The target is a bacterial fimbrial protein from Bdellovibrionota, possibly a single domain of it: MKSLKSLLIAMLVMGANTYAATSGTLVLKGQVPAQLSISVTAEAMASALPLDITQVDSKVATVNEVSNSNSGYTVSFSSANLGKLVHNSVSSSSINYALSYDGNAVDLTTTDVFTFPTAASVNVDKDLAISYTGVDHQNLIQGEYADTVTLTIAAN

The starting design is a 64-residue minibinder: NKKKQHYTKKEKKEKKKNLRKSYKELIKLVKKLKKSGKNPKHYKKLLKIVKRMEKDQLASIDKN

In silico complex, binder last:
């Protein structure tokens, strides 16, 4: 008799927590994959620089940047010759130049980093432009003067 | 692929003179653009970089 009454009380206490819900919940979820890319489209001038004519912010490329990063992104610049157009066989013969990215001067003597901190969906084109002082061809060693600039995009 | 040029003292002086003249023209153009008030932050930094470029090229002449 004692155990049967204790069992009934235990069943009632457990049953006291059973309420019929007047509302229900549906959780809906979707995923958006990460997109991050950079591309550089050179102007014809980029491969045929007039080294005898002074240039100030002359367009040499278009940069396309794509990012949907929720923490923003960076674009980093590095130059193989540290901001110099170097002669193909005479390494002491070079021409210093400056590069501008979207109207901002770039320091090519090191890795320069441009930070875009905003969470956004971005697909933009930006100009690359070159500046240098012209040197008469008679004062330059004959040959190719070149540099390679690498742009790297990364999520923050 | 290391090839070096060797200059006399007279050749170094003349090359540096010509280089300073060329940079004087470029610096003048950048200063004019800076004074125009369009994108002053950019032209201020560009001017700093151009002056560093001149220093580096002058030093390179002295090394040879």
């Amino acid at each position: 008799m004692k155990s049967l009454k204790s069992l009934l009380i235990a069943m009632l206490v457990m049953g006291a927590n059973t309420y019929a819900a007047t509302s229900g919940t549906l959780v809906l979820k979707g995923q958006v994959p990460a997109q991050l890319s950079i591309s550089v489209t050179a102007e014809a001038m980029a491969s045929a620089l007039p080294l005898d004519i002074t240039q100030v912010d002359s367009k040499v490329a278009t940069v396309n940047e794509v990012s949907n990063s929720n923490s923003g992104y960076t674009v980093s610049f590095s130059s193989a010759n540290l901001g110099k157009l170097v002669h193909n066989s005479v390494s002491s013969s070079s021409i210093n130049y400056a590069l501008s990215y979207d109207g901002n001067a770039v320091d090519l003597t090191t890795t320069d980093v441009f930070t875009f901190p905003t969470a956004a969906s971005v697909n933009v084109d930006k100009d690359l432009a070159i500046s240098y002082t012209g040197v008469d061809h008679q004062n330059l060693i004959q040959g190719e003067y070149a540099d390679t600039v690498t742009l790297t995009i990364a999520a923050n | 692929n290391k090839k070096k040029q060797h200059y006399t003292k007279k050749e170094k002086k003349e090359k540096k003179k010509n280089l300073r003249k060329s940079y004087k023209e470029l610096i003048k153009l950048v200063k004019k653009l800076k004074k125009s008030g369009k994108n002053p932050k950019h032209y201020k930094k560009l001017l700093k970089i151009v002056k560093r470029m001149e220093k580096d090229q002058l030093a390179s002449i002295d090394k040879n």

The site is a stretch of strands and neighboring loops on the target. The binder's first helix lies by target Thr54, Val56, Tyr132 and Thr133. Its second helix runs past target Asp57, the loop from Gly103 to Thr109 and the strand from Asn96 to Ala98, while its N-terminal tail reaches target Val90 and Ile141. Every structure and outcome described here is computed, and none is measured.

The first step, p.His42Ala, is predicted to impair binding severely. In the second helix, His42 hydrogen-bonds to target Asp57 and to the backbone of Gly103 and Ala105, and rests against that loop. The alanine variant cannot be placed on the target with confidence, probably because a methyl group supplies neither the reach nor the polar atoms. Histidine stays.

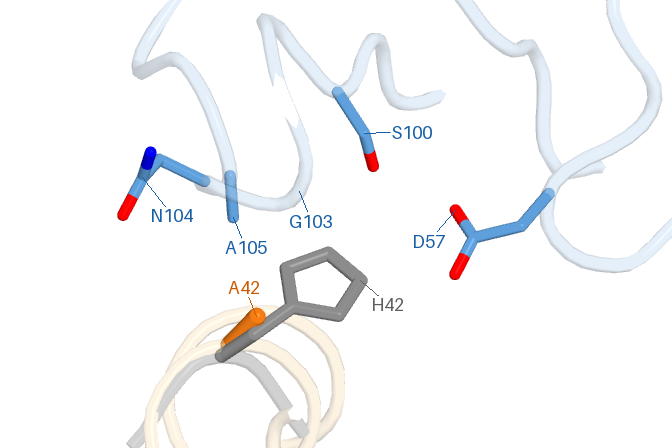
The p.His42Ala variant laid onto the earlier pose near target Asp57 and Gly103 to Ala105, with the old side chain gray, the new one orange and target residues blue. Throughout, dashed lines are the polar contacts of just the one model drawn; the discussion ignores those that don't recur across predictions.

With p.Ser60Asn, predicted binding is improved. Near the end of the second helix, serine only grazes target Ser92, whereas asparagine hydrogen-bonds to its backbone. The longer amide appears to bridge a gap that the hydroxyl cannot, and this variant becomes the running best.

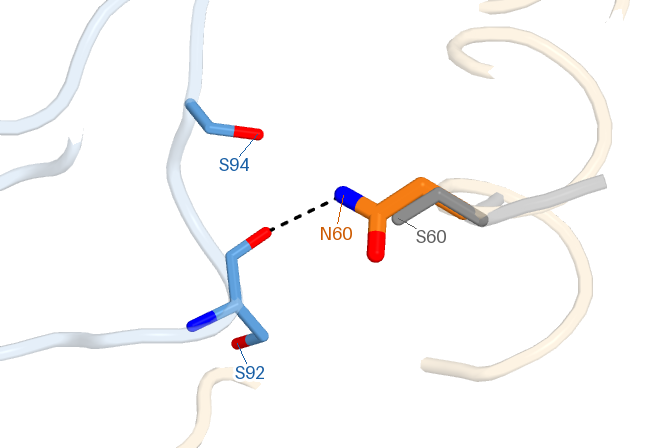
The p.Ser60Asn replacement beside target Ser92 and Ser94.

The replacement p.Met53Leu scores far below the running best. Met53, in the second helix, lies along target Asn96, Tyr97 and Ala98, and with leucine the calculation finds no reliable arrangement. Both residues are hydrophobic, so shape is the likely issue: a slender, flexible methionine can follow a strand surface that branched leucine may fit poorly. Methionine is retained.

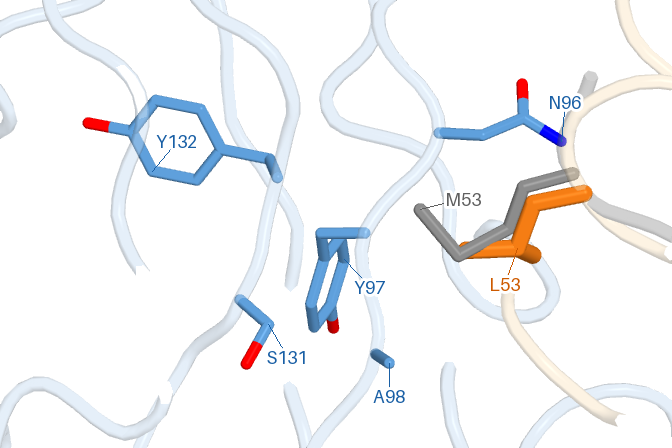
Binder p.Met53Leu with target Asn96 to Ala98, Ser131 and Tyr132.

Predicted affinity rises with p.Leu29Lys, which is carried forward. Old and new side chains both lean from the first helix onto target Val56, so the contacts do not explain the gain. Lysine's hydrocarbon stem may do leucine's job while its charged tip suits the surrounding water.

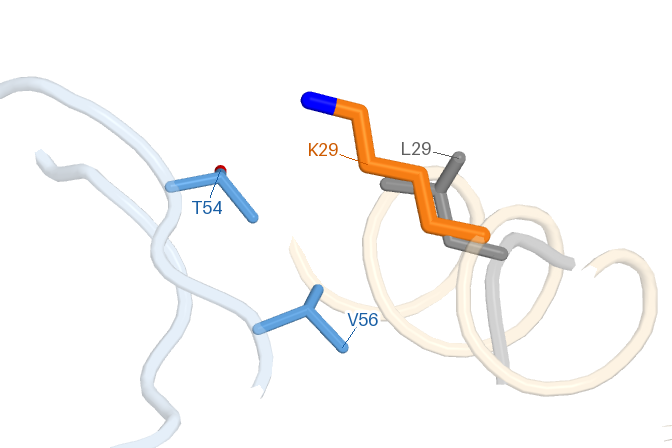
The p.Leu29Lys replacement next to target Thr54 and Val56.

Next, p.His42Tyr leaves predicted binding about unchanged. Tyrosine keeps the hydrogen bond to target Asp57 and spreads over Ser100 and the Gly103 to Ala105 loop, but gives up histidine's backbone bonds there. Binder Tyr43 gains a bond to target Asp57, while binder Lys45 loses its bond to Ala105 and Arg52 its salt bridge to Asp107. These shifts seem to cancel, suggesting that either polar ring can serve. The running best keeps histidine.

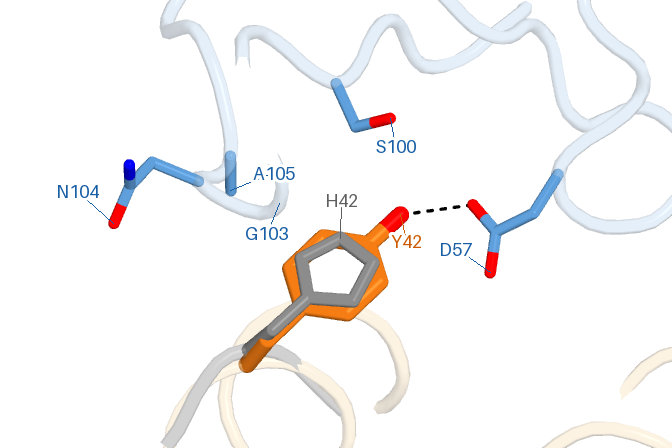
Binder p.His42Tyr among target Asp57, Ser100 and Gly103 to Ala105.

The calculation strongly disfavors p.Gln57Val, and it is dropped. Both side chains meet target Asn96 from the second helix, and the only contact lost is a distant one, between binder Leu26 and target Thr54. That hardly accounts for so large an effect. Valine's short, beta-branched side chain may suit both the helix and its polar neighbor poorly.

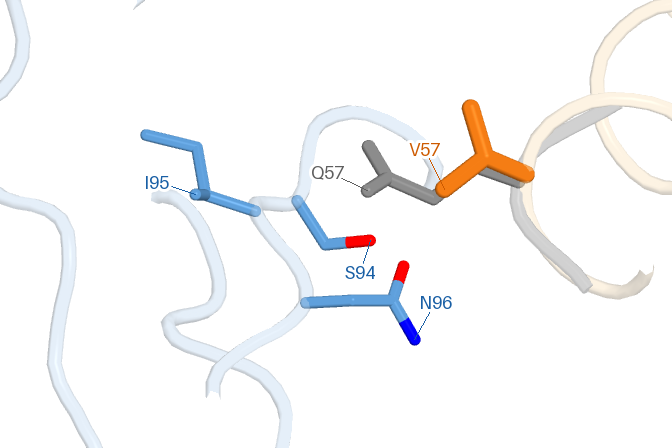
The p.Gln57Val replacement opposite target Ser94, Ile95 and Asn96.

The step p.Leu26Phe scores about level with the running best. Leu26, in the first helix, nestles against target Thr54, Tyr132 and Thr133. Phenylalanine also reaches Val56 and Ser131, but binder Lys29 loses touch with Val56. The patch seems to accept a larger nonpolar group without rewarding it, so leucine remains.

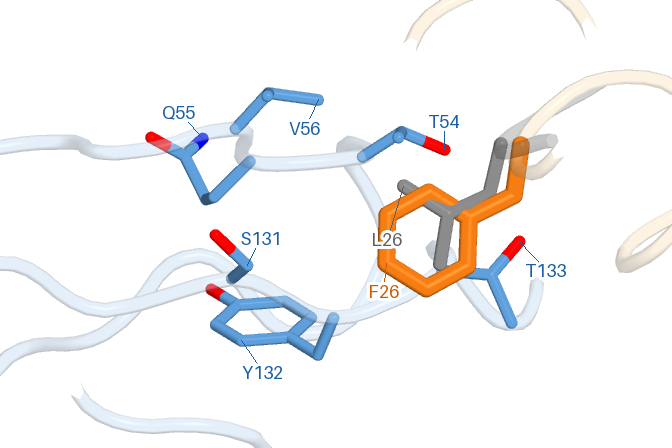
Binder p.Leu26Phe facing target Thr54 to Val56 and Ser131 to Thr133.

At the C-terminus, p.Asn64Met makes no real difference to predicted binding. Either residue merely brushes target Ser92, which gives a hydrophobic side chain little to cover. Binder Gln5 loses its contact with target Ile141 at no evident cost. The replacement is not kept.

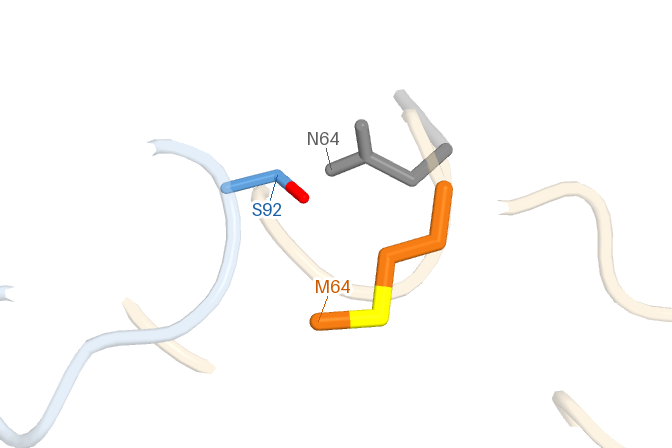
The p.Asn64Met replacement near target Ser92.

The replacement p.Lys15Arg is predicted to improve binding. Lysine, in the first helix, has no stable partner on the target, while arginine hydrogen-bonds to the backbone of target Asn139. Since the charge is the same, the gain plausibly comes from the reach and multiple donors of the guanidinium group. Arg15 joins Lys29 and Asn60 in the running best.

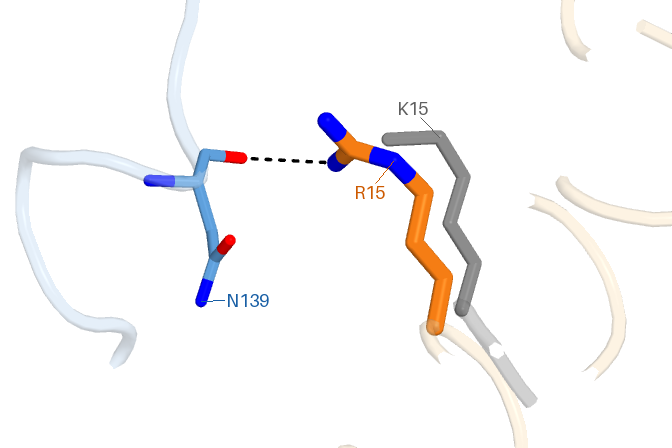
Binder p.Lys15Arg and target Asn139.

With p.Tyr23Arg, predicted affinity falls steeply. Tyr23 sits against target Thr133 from the first helix, and the arginine variant has no dependable docked position. A flexible, charged side chain is probably a poor substitute for the broad aromatic face. Tyrosine stays.

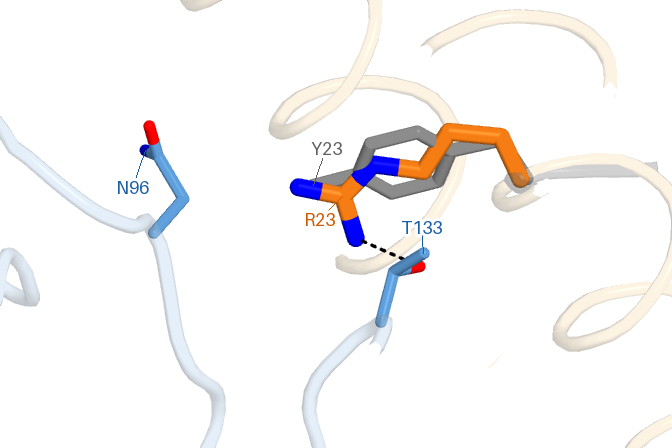
The p.Tyr23Arg replacement with target Asn96 and Thr133.

One residue earlier, p.Ser22Asn is neither favored nor disfavored by the calculation. Asparagine preserves serine's contact with target Thr133, including a hydrogen bond made through the binder's backbone, and adds a bond to the backbone of target Gly134. The extra bond may only repay the cost of taking the amide out of water. Serine is retained.

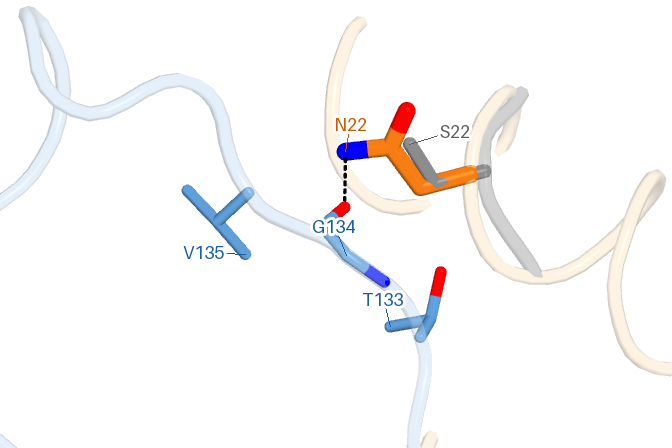
Binder p.Ser22Asn beside target Thr133, Gly134 and Val135.

Tried again, now with Arg15 present, p.Gln57Val scores far below the running best. Valine still touches target Asn96, and this time no contact is lost elsewhere. The contacts leave the penalty unexplained, but its recurrence points to position 57 itself, which remains glutamine.

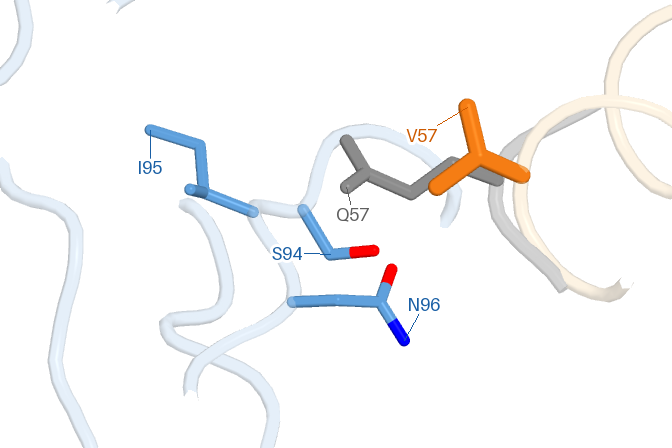
The p.Gln57Val replacement in the Arg15 background, by target Ser94 to Asn96.

Predicted binding is greatly reduced by p.Leu46Val, which is discarded. From the second helix, leucine lightly touches target Asp57, Ala98, Ala105 and Ser131, whereas valine reaches only Ala105. Binder Lys45 also loses its salt bridge to target Asp112, and a new bond from binder Tyr43 to target Asp57 does not compensate. Leucine may fill a space between the proteins that helps seat the helix.

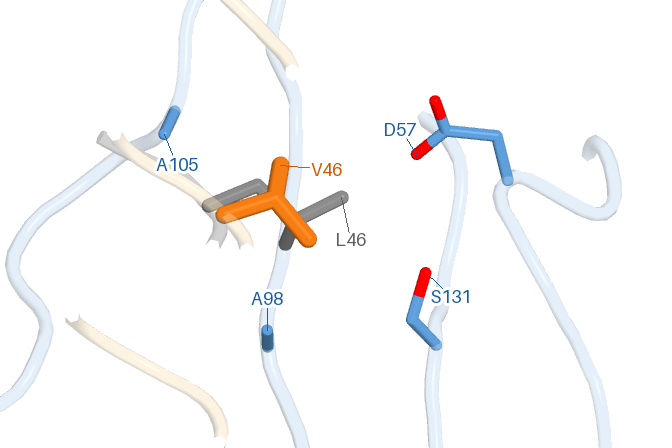
Binder p.Leu46Val amid target Asp57, Ala98, Ala105 and Ser131.

In the N-terminal tail, p.Lys4Asn leaves predicted affinity essentially where it was. Lysine skims target Val90 and Ser92, and asparagine adds only a glancing contact with Ser91. The charge seems dispensable here, and the running best is unaltered.

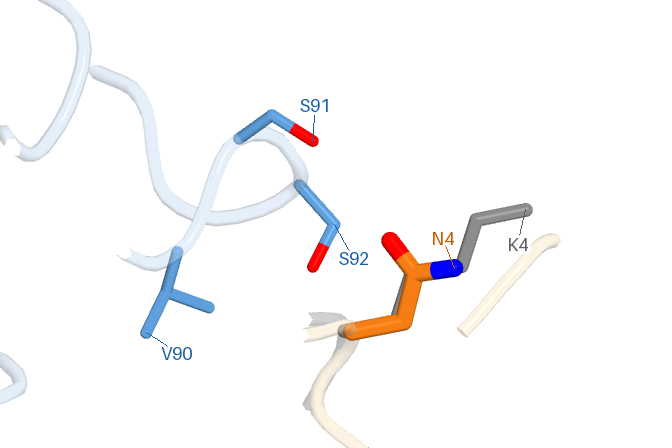
The p.Lys4Asn replacement along target Val90 to Ser92.

The neighboring p.Lys3Gln scores much the same as the running best. Lys3 makes a backbone-to-backbone hydrogen bond with target Ser91. Glutamine keeps it, adds another with Ser89 and rests on Val90. Such bonds need no particular side chain, which may be why the exchange matters little. It is not adopted.

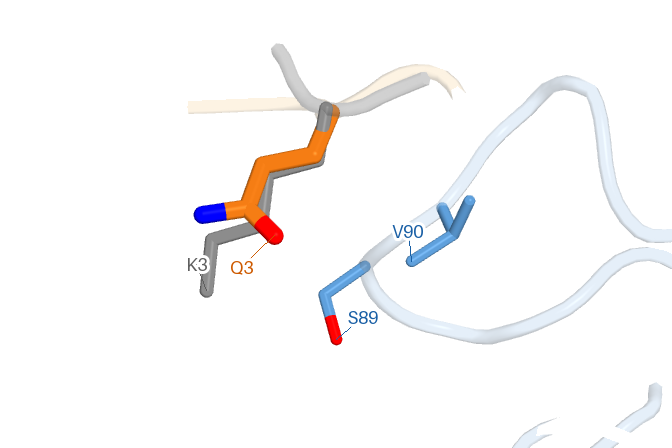
Binder p.Lys3Gln near target Ser89 and Val90.

With p.Asn1Gln, predicted binding is effectively unchanged. The terminal asparagine has no lasting contact, and glutamine only just reaches target Ser89. A slightly longer amide on a presumably mobile chain end offers little, so Asn1 stays.

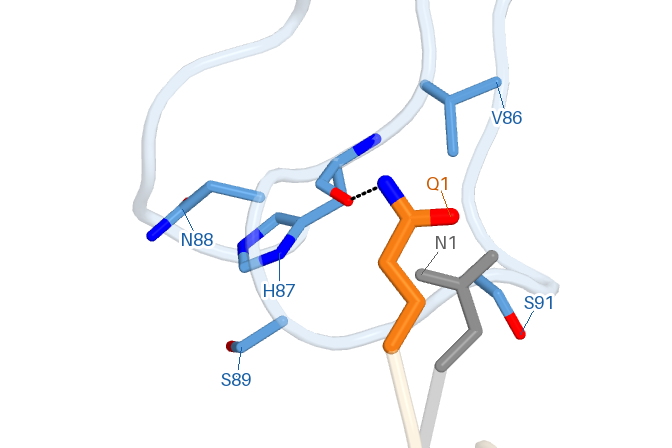
The p.Asn1Gln replacement by target Val86 to Ser89 and Ser91.

The step p.Gln5Arg is about neutral in the calculation. Both tail residues lie against target Ile141, but with arginine the hydrogen bond from the binder's backbone to target Ser92 disappears. That bond apparently contributes little, and glutamine is kept.

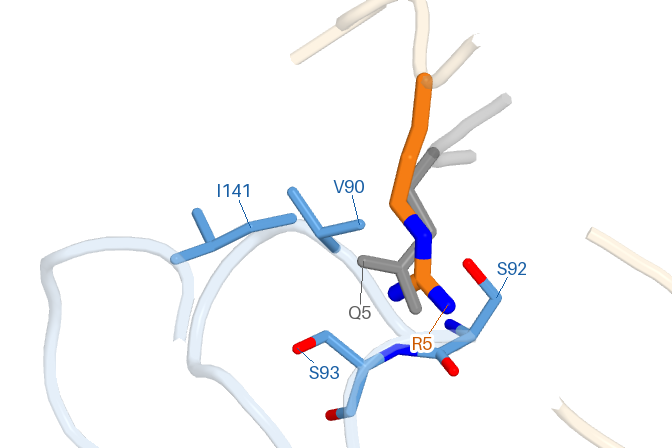
Binder p.Gln5Arg with target Val90, Ser92, Ser93 and Ile141.

Predicted affinity falls sharply with p.Leu26Gln. Glutamine hydrogen-bonds to the backbone of target Gln55, Tyr132 and Thr133 and to the Thr133 side chain, and binder Gln5 picks up target Val90. However, leucine's packing against Tyr132 is gone, and binder Ser22 loses both its bond and its contact with Thr133. Given that phenylalanine is tolerated, this patch seems to need nonpolar bulk more than hydrogen bonds. Leucine stays.

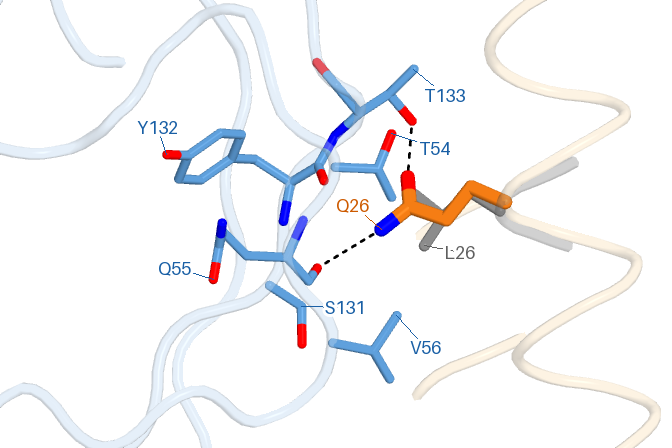
The p.Leu26Gln replacement facing target Thr54 to Val56 and Ser131 to Thr133.

The replacement p.Tyr23His is strongly disfavored by the calculation and is not kept. Histidine trades tyrosine's packing against target Thr133 for a hydrogen bond, and binder Ser22 again comes away from that residue. Together with the arginine result, this suggests that tyrosine's large, uncharged ring helps hold the first helix in place.

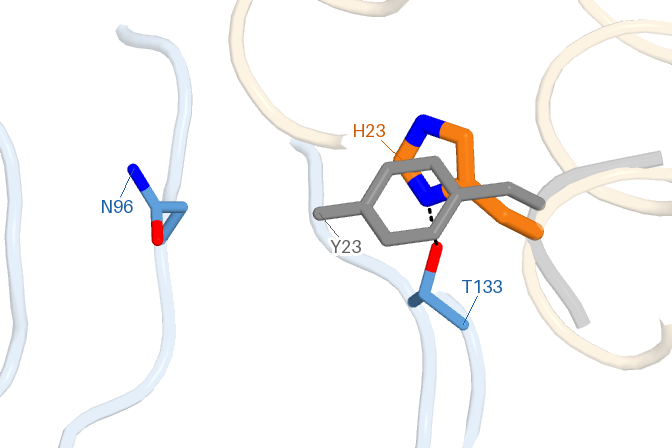
Binder p.Tyr23His with target Asn96 and Thr133.

The best design overall carries p.Lys15Arg/p.Leu29Lys/p.Ser60Asn. It scores far above the start, and its interface is predicted with confidence: NKKKQHYTKKEKKERKKNLRKSYKELIKKVKKLKKSGKNPKHYKKLLKIVKRMEKDQLANIDKN

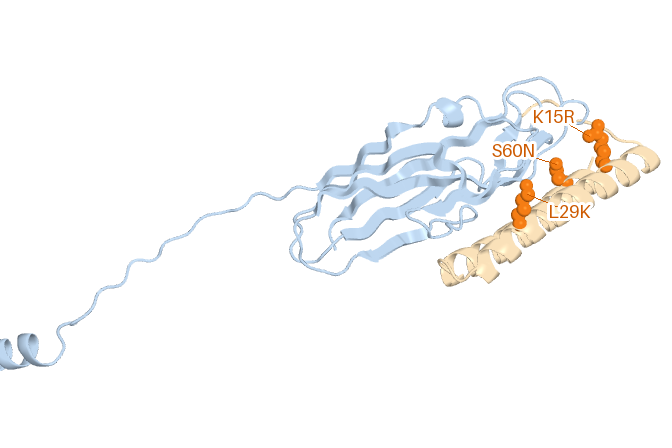
The final complex, with the target pale blue, the binder pale orange and the side chains that differ from the start as orange spheres.

Against this target, the predictions favor a closely fitted center across both helices. The first needs tyrosine at 23 against target Thr133 and a nonpolar residue, leucine or phenylalanine, at 26 by target Thr54 and Tyr132. The second needs a hydrogen-bonding ring, histidine or tyrosine, at 42 by target Asp57, along with leucine at 46, methionine at 53 along target Asn96 to Ala98, and glutamine at 57. Binder Lys45 and Arg52 form salt bridges with target Asp112 and Asp107, though neither is tested directly.

The predicted gains lie around that center: arginine at 15 and asparagine at 60 reach the target backbone at Asn139 and Ser92, and lysine is preferred to leucine at 29. The replacements tried in the terminal tails and at 22 change little. The predictions argue against alanine at 42, valine at 46 or 57, leucine at 53, and giving up the packing at 23 or 26 for polar side chains, even ones that add hydrogen bonds.